Side-chain replacements in a minibinder against an ISLre2 family transposase

The target was an ISLre2 family transposase from Bacillaceae, possibly a single domain of it: MNIQQHLTTNSLTWKEIELDLFRALQNAFTELFTALLEDIDRQLAETRDKRRYHLKDKRRTTIQTLFGEVTFERNYYLDREQNRYTFCLIPFSV

The starting minibinder was: MEEEIRELSGNLNDKSAERVANKPVEKYMPLMPLMKLVAKGDEGLQEREEKIKNIFEDAEKRGKPTKEDVAEVLVNLSEYYQIVRARQ

In silico complex, binder last:
């Protein structure tokens, strides 16, 4: 939501202004947190032990946060030492 | 939340930190005037808003954000949001 557009197109109560800011902060946080998670996952893919972790796939993952649901993609690997599938990125809030 | 944010951000290399940190400028700079308006009369909100603003200003002076900037923006945004949420 554009602040200028919000302030010029509507006569709003204080409560409506706070609610719109609240929702804008939710959206901004979830986008940023998604970007953080996806960039960490990209970095893990680059730095992983490639002999051990063989890339299989990307999986969409959803976690619950203080700001609502965050959905992101992370790489899914075959762990050849343990002979099982795993993610390298494990968020704490899951 | 703060601990998780700092741990995740601390794992970023410089290239990833720069990529992620450019998103805060796109998303939060347009919101900063409204965040300042809503913060009037609330020391907690004022402190959080001011810290975020200073992080952006310092990153611009340096020419690039750092992984610490990403962490601090997210932490202060989280604290700002929690105060606003409690008023709802």
């Amino acid at each position: 939501m554009n602040i200028q557009q919000h302030l010029t197109t509507n006569s709003l109560t204080w409560k409506e202004i706070e609610l719109d800011l609240f929702r804008a902060l939710q959206n901004a946080f979830t986008e940023l947190f998604t970007a953080l998670l996806e960039d960490i996952d990209r970095q893990l893919a680059e730095t992983r032990d490639k002999r051990r972790y063989h890339l299989k796939d990307k999986r969409r993952t959803t976690i619950q946060t203080l700001f609502g649901e965050v959905t992101f993609e992370r790489n899914y690997y075959l762990d050849r030492e343990q002979n099982r599938y795993t993610f390298c990125l494990i968020p704490f809030s899951v | 939340m703060e601990e998780e944010i700092r741990e995740l951000s601390g794992n970023l290399n410089d290239k990833s930190a720069e990529r992620v940190a450019n998103k805060p400028v796109e998303k939060y700079m347009p919101l900063m005037p409204l965040m300042k308006l809503v913060a009037k009369g609330d020391e907690g909100l004022q402190e959080r808003e001011e810290k975020i603003k200073n992080i952006f200003e310092d990153a611009e002076k340096r020419g690039k954000p750092t992984k610490e900037d990403v962490a601090e923006v997210l932490v202060n945004l989280s604290e700002y949001y929690q105060i606003v949420r409690a008023r709802q």

Every structure and every effect on binding described here was predicted by computation, not measured.

1. The first design made the replacement Y28S in the starting binder, the initial template. Y28, in helix 2, lay against target A28 and L32 and hydrogen-bonded to the target backbone at A28 and F29. The design ranked worse. Serine could not be placed reliably, so lost nonpolar bulk was only a tentative explanation.

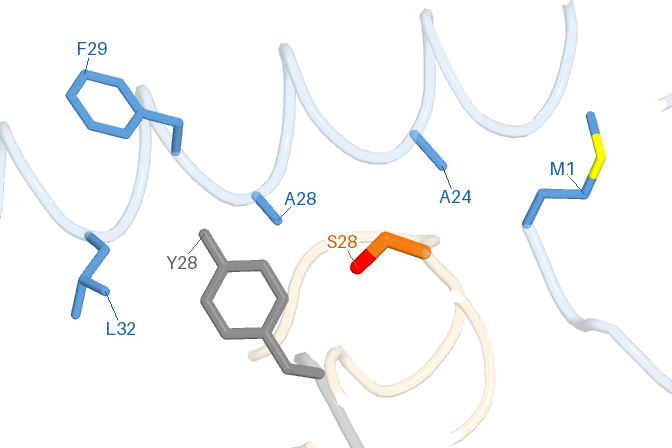
Y28S overlaid on the template's pose near target A28, F29 and L32, with the old side chain gray, the new one orange and target residues blue. Only one of the repeated predictions is pictured each time, with dashes for its possible hydrogen bonds; a bond that most other predictions lack is treated as absent in the text.

2. L8E+S9N altered helix 1, where L8 packed against target F33, L36, L37 and I40, and S9 grazed target L36. This was a far poorer predicted binder, with no dependable pose. A charge facing that hydrophobic patch was the likely cause, although neither replacement was tested alone.

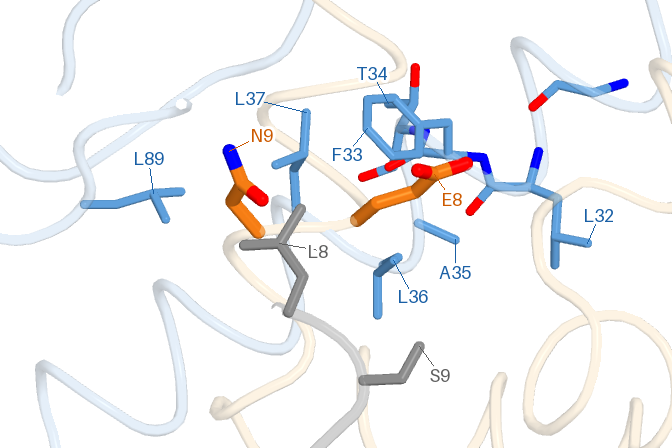
L8E+S9N overlaid on the template's pose near target F33, L36 and L37.

3. N11Q+V84F changed N11, which made a backbone hydrogen bond with target Q43, and V84 in helix 4, which touched target F22. The modelled interface improved, and this design became the template. Q11 kept the bond, while F84 reached target E18, L21 and F22; binder R87 lost its salt bridge to target E18. The gain could not be assigned to either replacement.

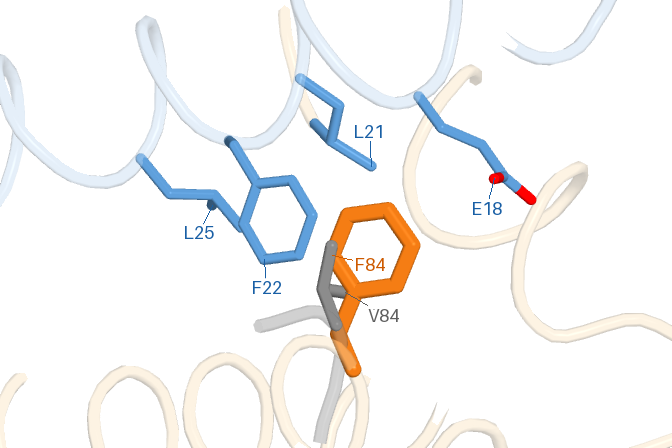
V84F beside target E18, L21 and F22.

4. Y81R replaced a helix 4 tyrosine that contacted target F22, L25, Q26 and F67 and hydrogen-bonded to Q26. The modelled interface deteriorated. Arginine retained only target F22 and F67, and its charge probably suited this largely nonpolar pocket poorly.

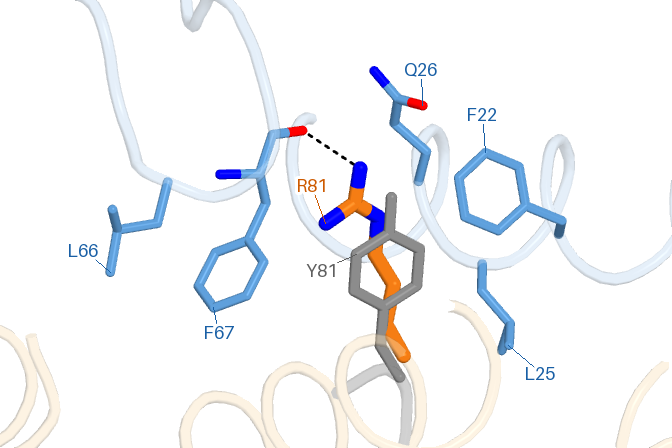
Y81R among target F22, L25, Q26 and F67.

5. Y81I exchanged the same tyrosine, with its hydrogen bond to target Q26, for isoleucine. The design ranked better and was adopted as the template. I81 touched target F22, L25, Q26 and F67 without that bond, suggesting that a compact hydrophobic fit mattered more.

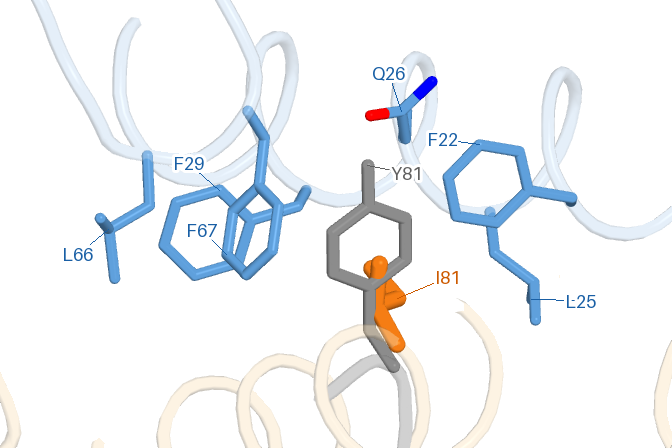
Y81I among target F22, L25, Q26 and F67.

6. L74H changed a helix 4 leucine resting on target F29 and L32. The result ranked far worse. Histidine touched the same pair, so the penalty presumably came from burying a polar ring without a hydrogen-bond partner.

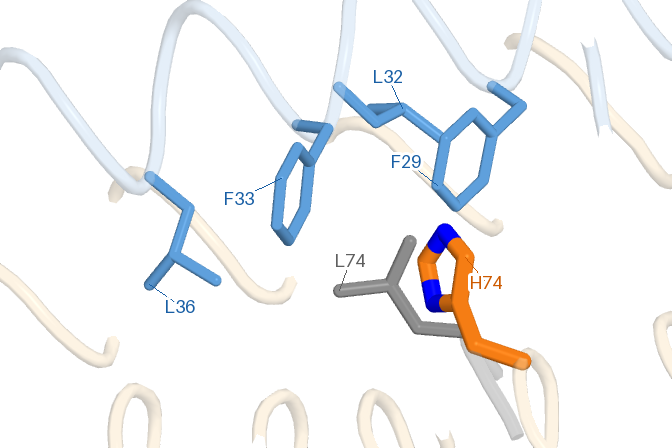
L74H next to target F29 and L32.

7. I81V+R87K shortened the isoleucine lying against target F22, L25, Q26 and F67, and swapped an arginine that now lacked any stable target contact. It was a poorer predicted binder. V81 no longer reached target Q26, and K87 made no lasting contact. An underfilled pocket was plausible, though the replacements were not separated.

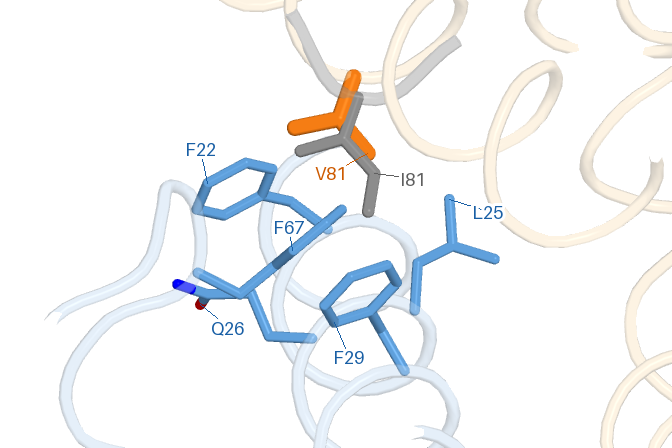
I81V among target F22, L25, Q26 and F67.

8. L34V trimmed a helix 2 leucine that met target I3, I17 and L21. The ranking hardly moved, and the template was kept. Valine held only target L21, which suggested that the other contacts contributed little.

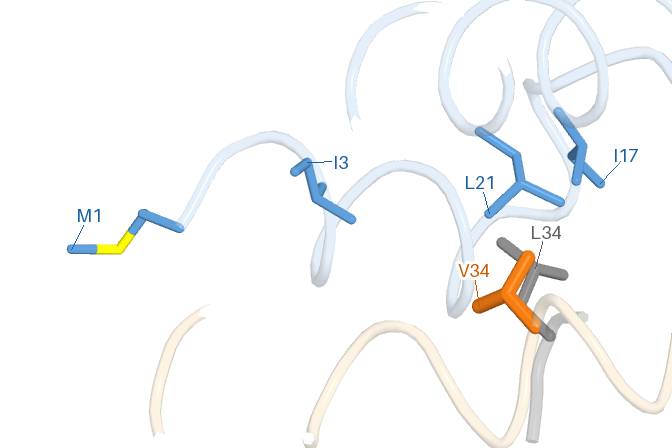
L34V near target I3, I17 and L21.

9. M1F replaced the binder's first residue, which lay on target F29 and L66. The design ranked worse. Phenylalanine kept both and added target T65, F67 and F92, while binder L77 lost target A28 and binder S78 lost target F29. The ring may have disturbed helix 4, but the contacts gave no clear explanation.

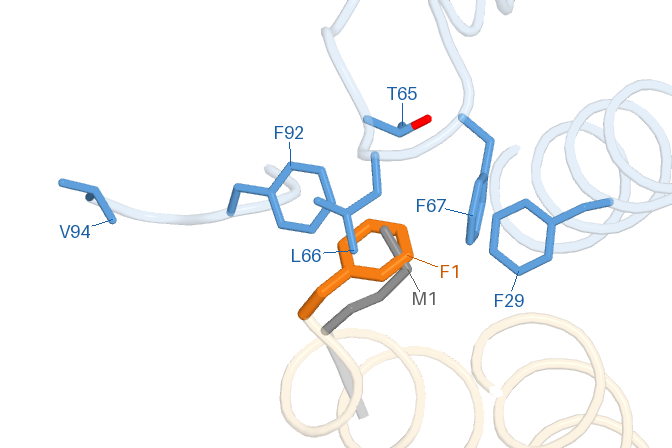
M1F beside target F29, T65, L66, F67 and F92.

10. L31K+I81E put charges in place of L31, which touched target L21 and A24, and I81, in the pocket of target F22, L25, Q26 and F67. The modelled interface deteriorated sharply. K31 lost target L21, and E81 lost target F22 while gaining a hydrogen bond to the target backbone at Q26. Shielding either charge from water could have been costly.

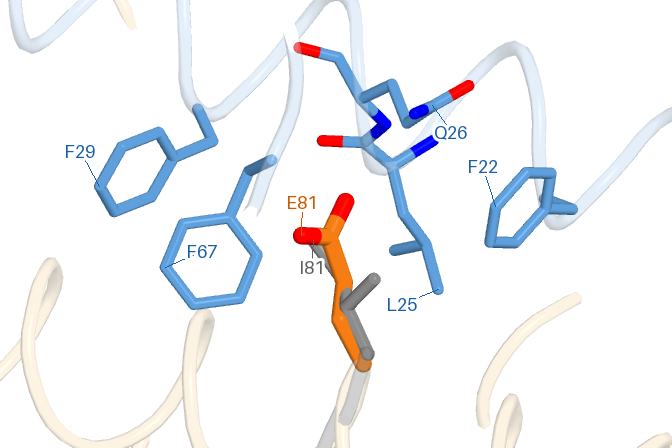
I81E among target F22, L25, Q26 and F67.

11. S78V altered a helix 4 serine adjoining target F29 and F67. Predicted binding was essentially unchanged, so serine stayed. Valine met the same two rings, apparently gaining little from its greater hydrophobicity.

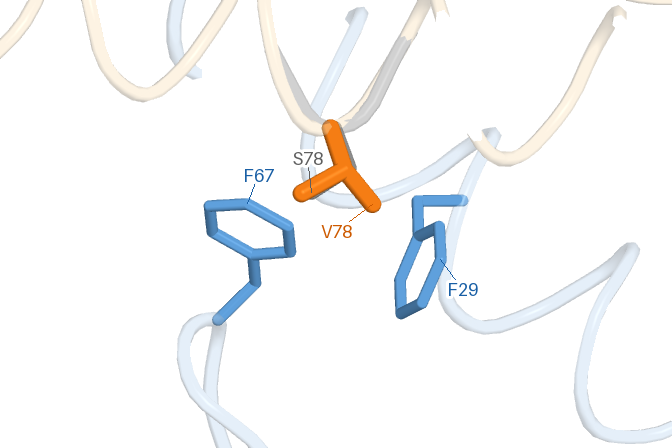
S78V next to target F29 and F67.

12. L74Y put tyrosine in place of the leucine on target F29 and L32. A poorer predicted binder resulted. Y74 contacted target L32, F33 and L36 and hydrogen-bonded to the L32 backbone, but left target F29. As with histidine, a partly polar ring seemed to fit less well than leucine.

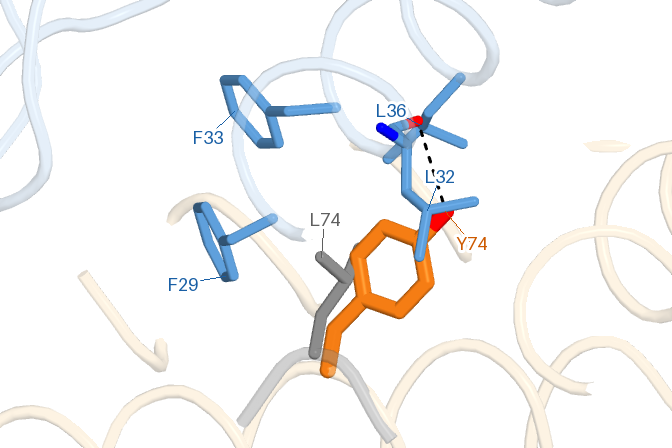
L74Y near target F29, L32, F33 and L36.

13. P24A replaced a proline within helix 2 that touched target L32. The design was a better predicted binder and became the template. Alanine kept that contact, and binder K23 also reached target L32. Proline lacks the backbone NH needed for helical hydrogen bonding, so alanine may have allowed a more regular helix.

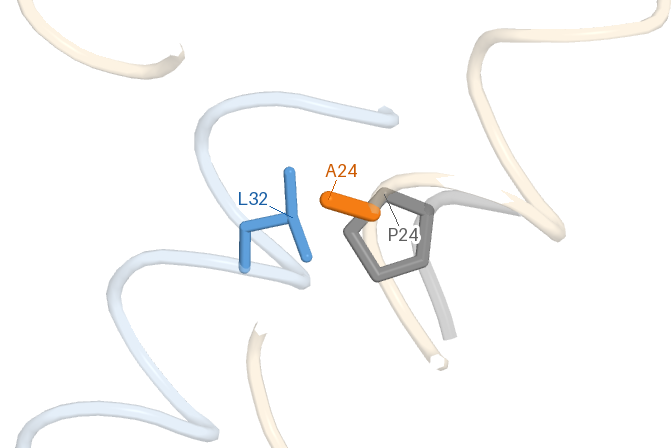
P24A beside target L32.

14. L31F+S78V changed L31, then touching target A24, and S78, against target F29 and F67. It ranked about level with the template and was not carried forward. F31 added target L21 and V78 kept the serine's partners, so both sites appeared to tolerate extra nonpolar bulk without rewarding it.

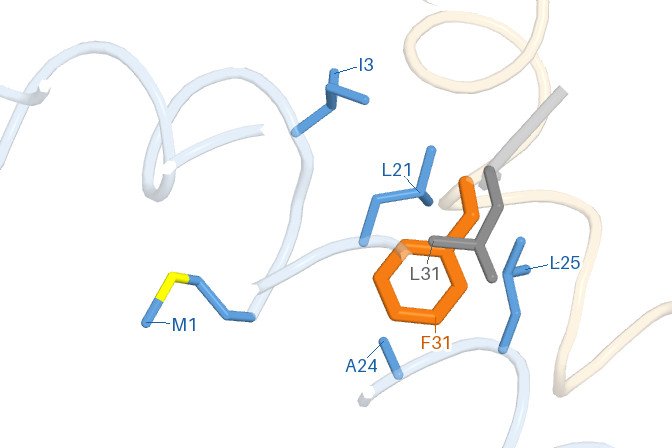
L31F near target L21, A24 and L25.

15. Y28L replaced the tyrosine that now lay against target L25, A28 and L32 and hydrogen-bonded to the target backbone at L25 and F29. The modelled interface improved, making this the template. Leucine only brushed target L25, A28 and L32, while binder L77 regained target L25. Its own contacts did not explain the gain; perhaps it let neighbors settle while retaining nonpolar bulk that serine had lacked.

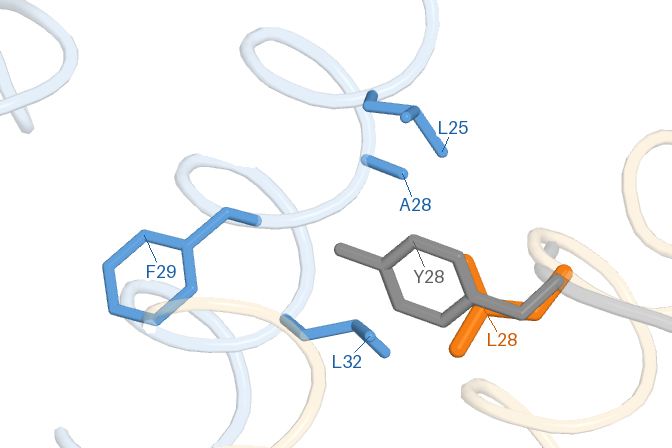
Y28L near target L25, A28, F29 and L32.

16. L34M exchanged the leucine contacting target I17 and L21 for methionine. The design was a comparable predicted binder, and leucine was retained. Methionine touched the same residues, consistent with a site open to several hydrophobic shapes.

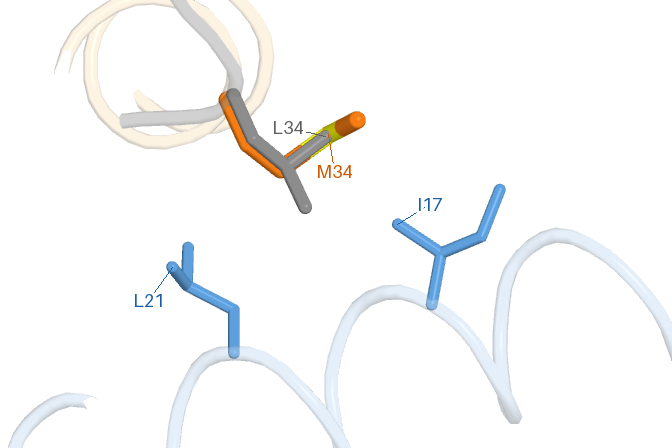
L34M next to target I17 and L21.

17. N22D+F84V changed N22 in helix 2, which had no persistent target contact, and F84, which covered target E18, L21 and F22. The ranking stayed about the same, leaving the template in place. D22 did not engage the target, and V84 kept only target F22. This cast doubt on the importance of F84 in design 3, although N22D could have masked a loss.

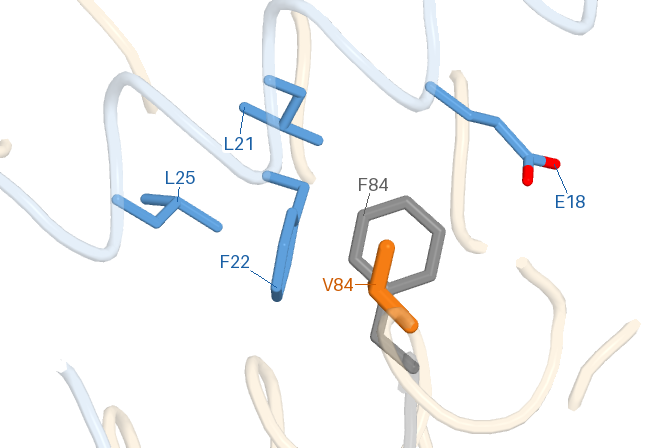
F84V beside target E18, L21 and F22.

The best overall was design 15, which carried N11Q+P24A+Y28L+Y81I+V84F, had a confidently modelled interface and ranked far better than the start: MEEEIRELSGQLNDKSAERVANKAVEKLMPLMPLMKLVAKGDEGLQEREEKIKNIFEDAEKRGKPTKEDVAEVLVNLSEYIQIFRARQ

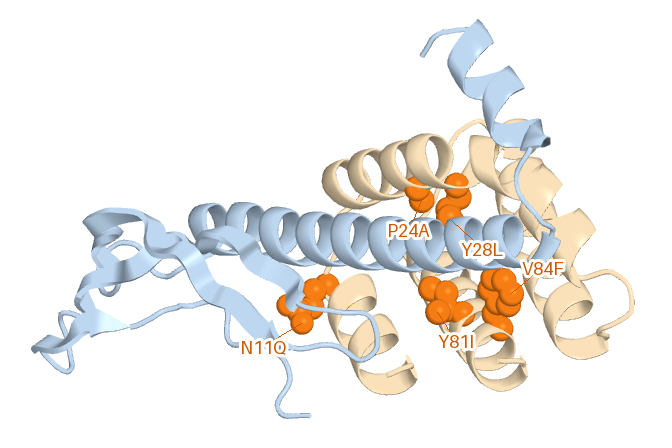
The whole final complex, with the target pale blue, the binder pale orange and side chains that differ from the start as orange spheres.

The predictions favored a binder that met the target's hydrophobic helical surface with well-fitted aliphatic side chains. The clearest cases were leucine at binder position 74, against target F29 and L32, and isoleucine at 81, against target F22, L25, Q26 and F67. Binder L8, on target F33, L36, L37 and I40, probably belonged with them. In helix 2, alanine was preferred over proline at 24, and leucine over tyrosine or serine at 28. Binder positions 31, 34 and 84 accepted different nonpolar residues, and 78 took serine or valine. Polar contacts bordered this core, with binder Q11, N13 and S16 meeting target Q43, binder R19 pairing with target D39 and binder K27 with target E31, though none was tested in isolation.

The predictions disfavored charges facing the hydrophobic patches, polar rings at binder position 74 and phenylalanine at position 1. Extra contacts or hydrogen bonds alone did not ensure a better predicted binder.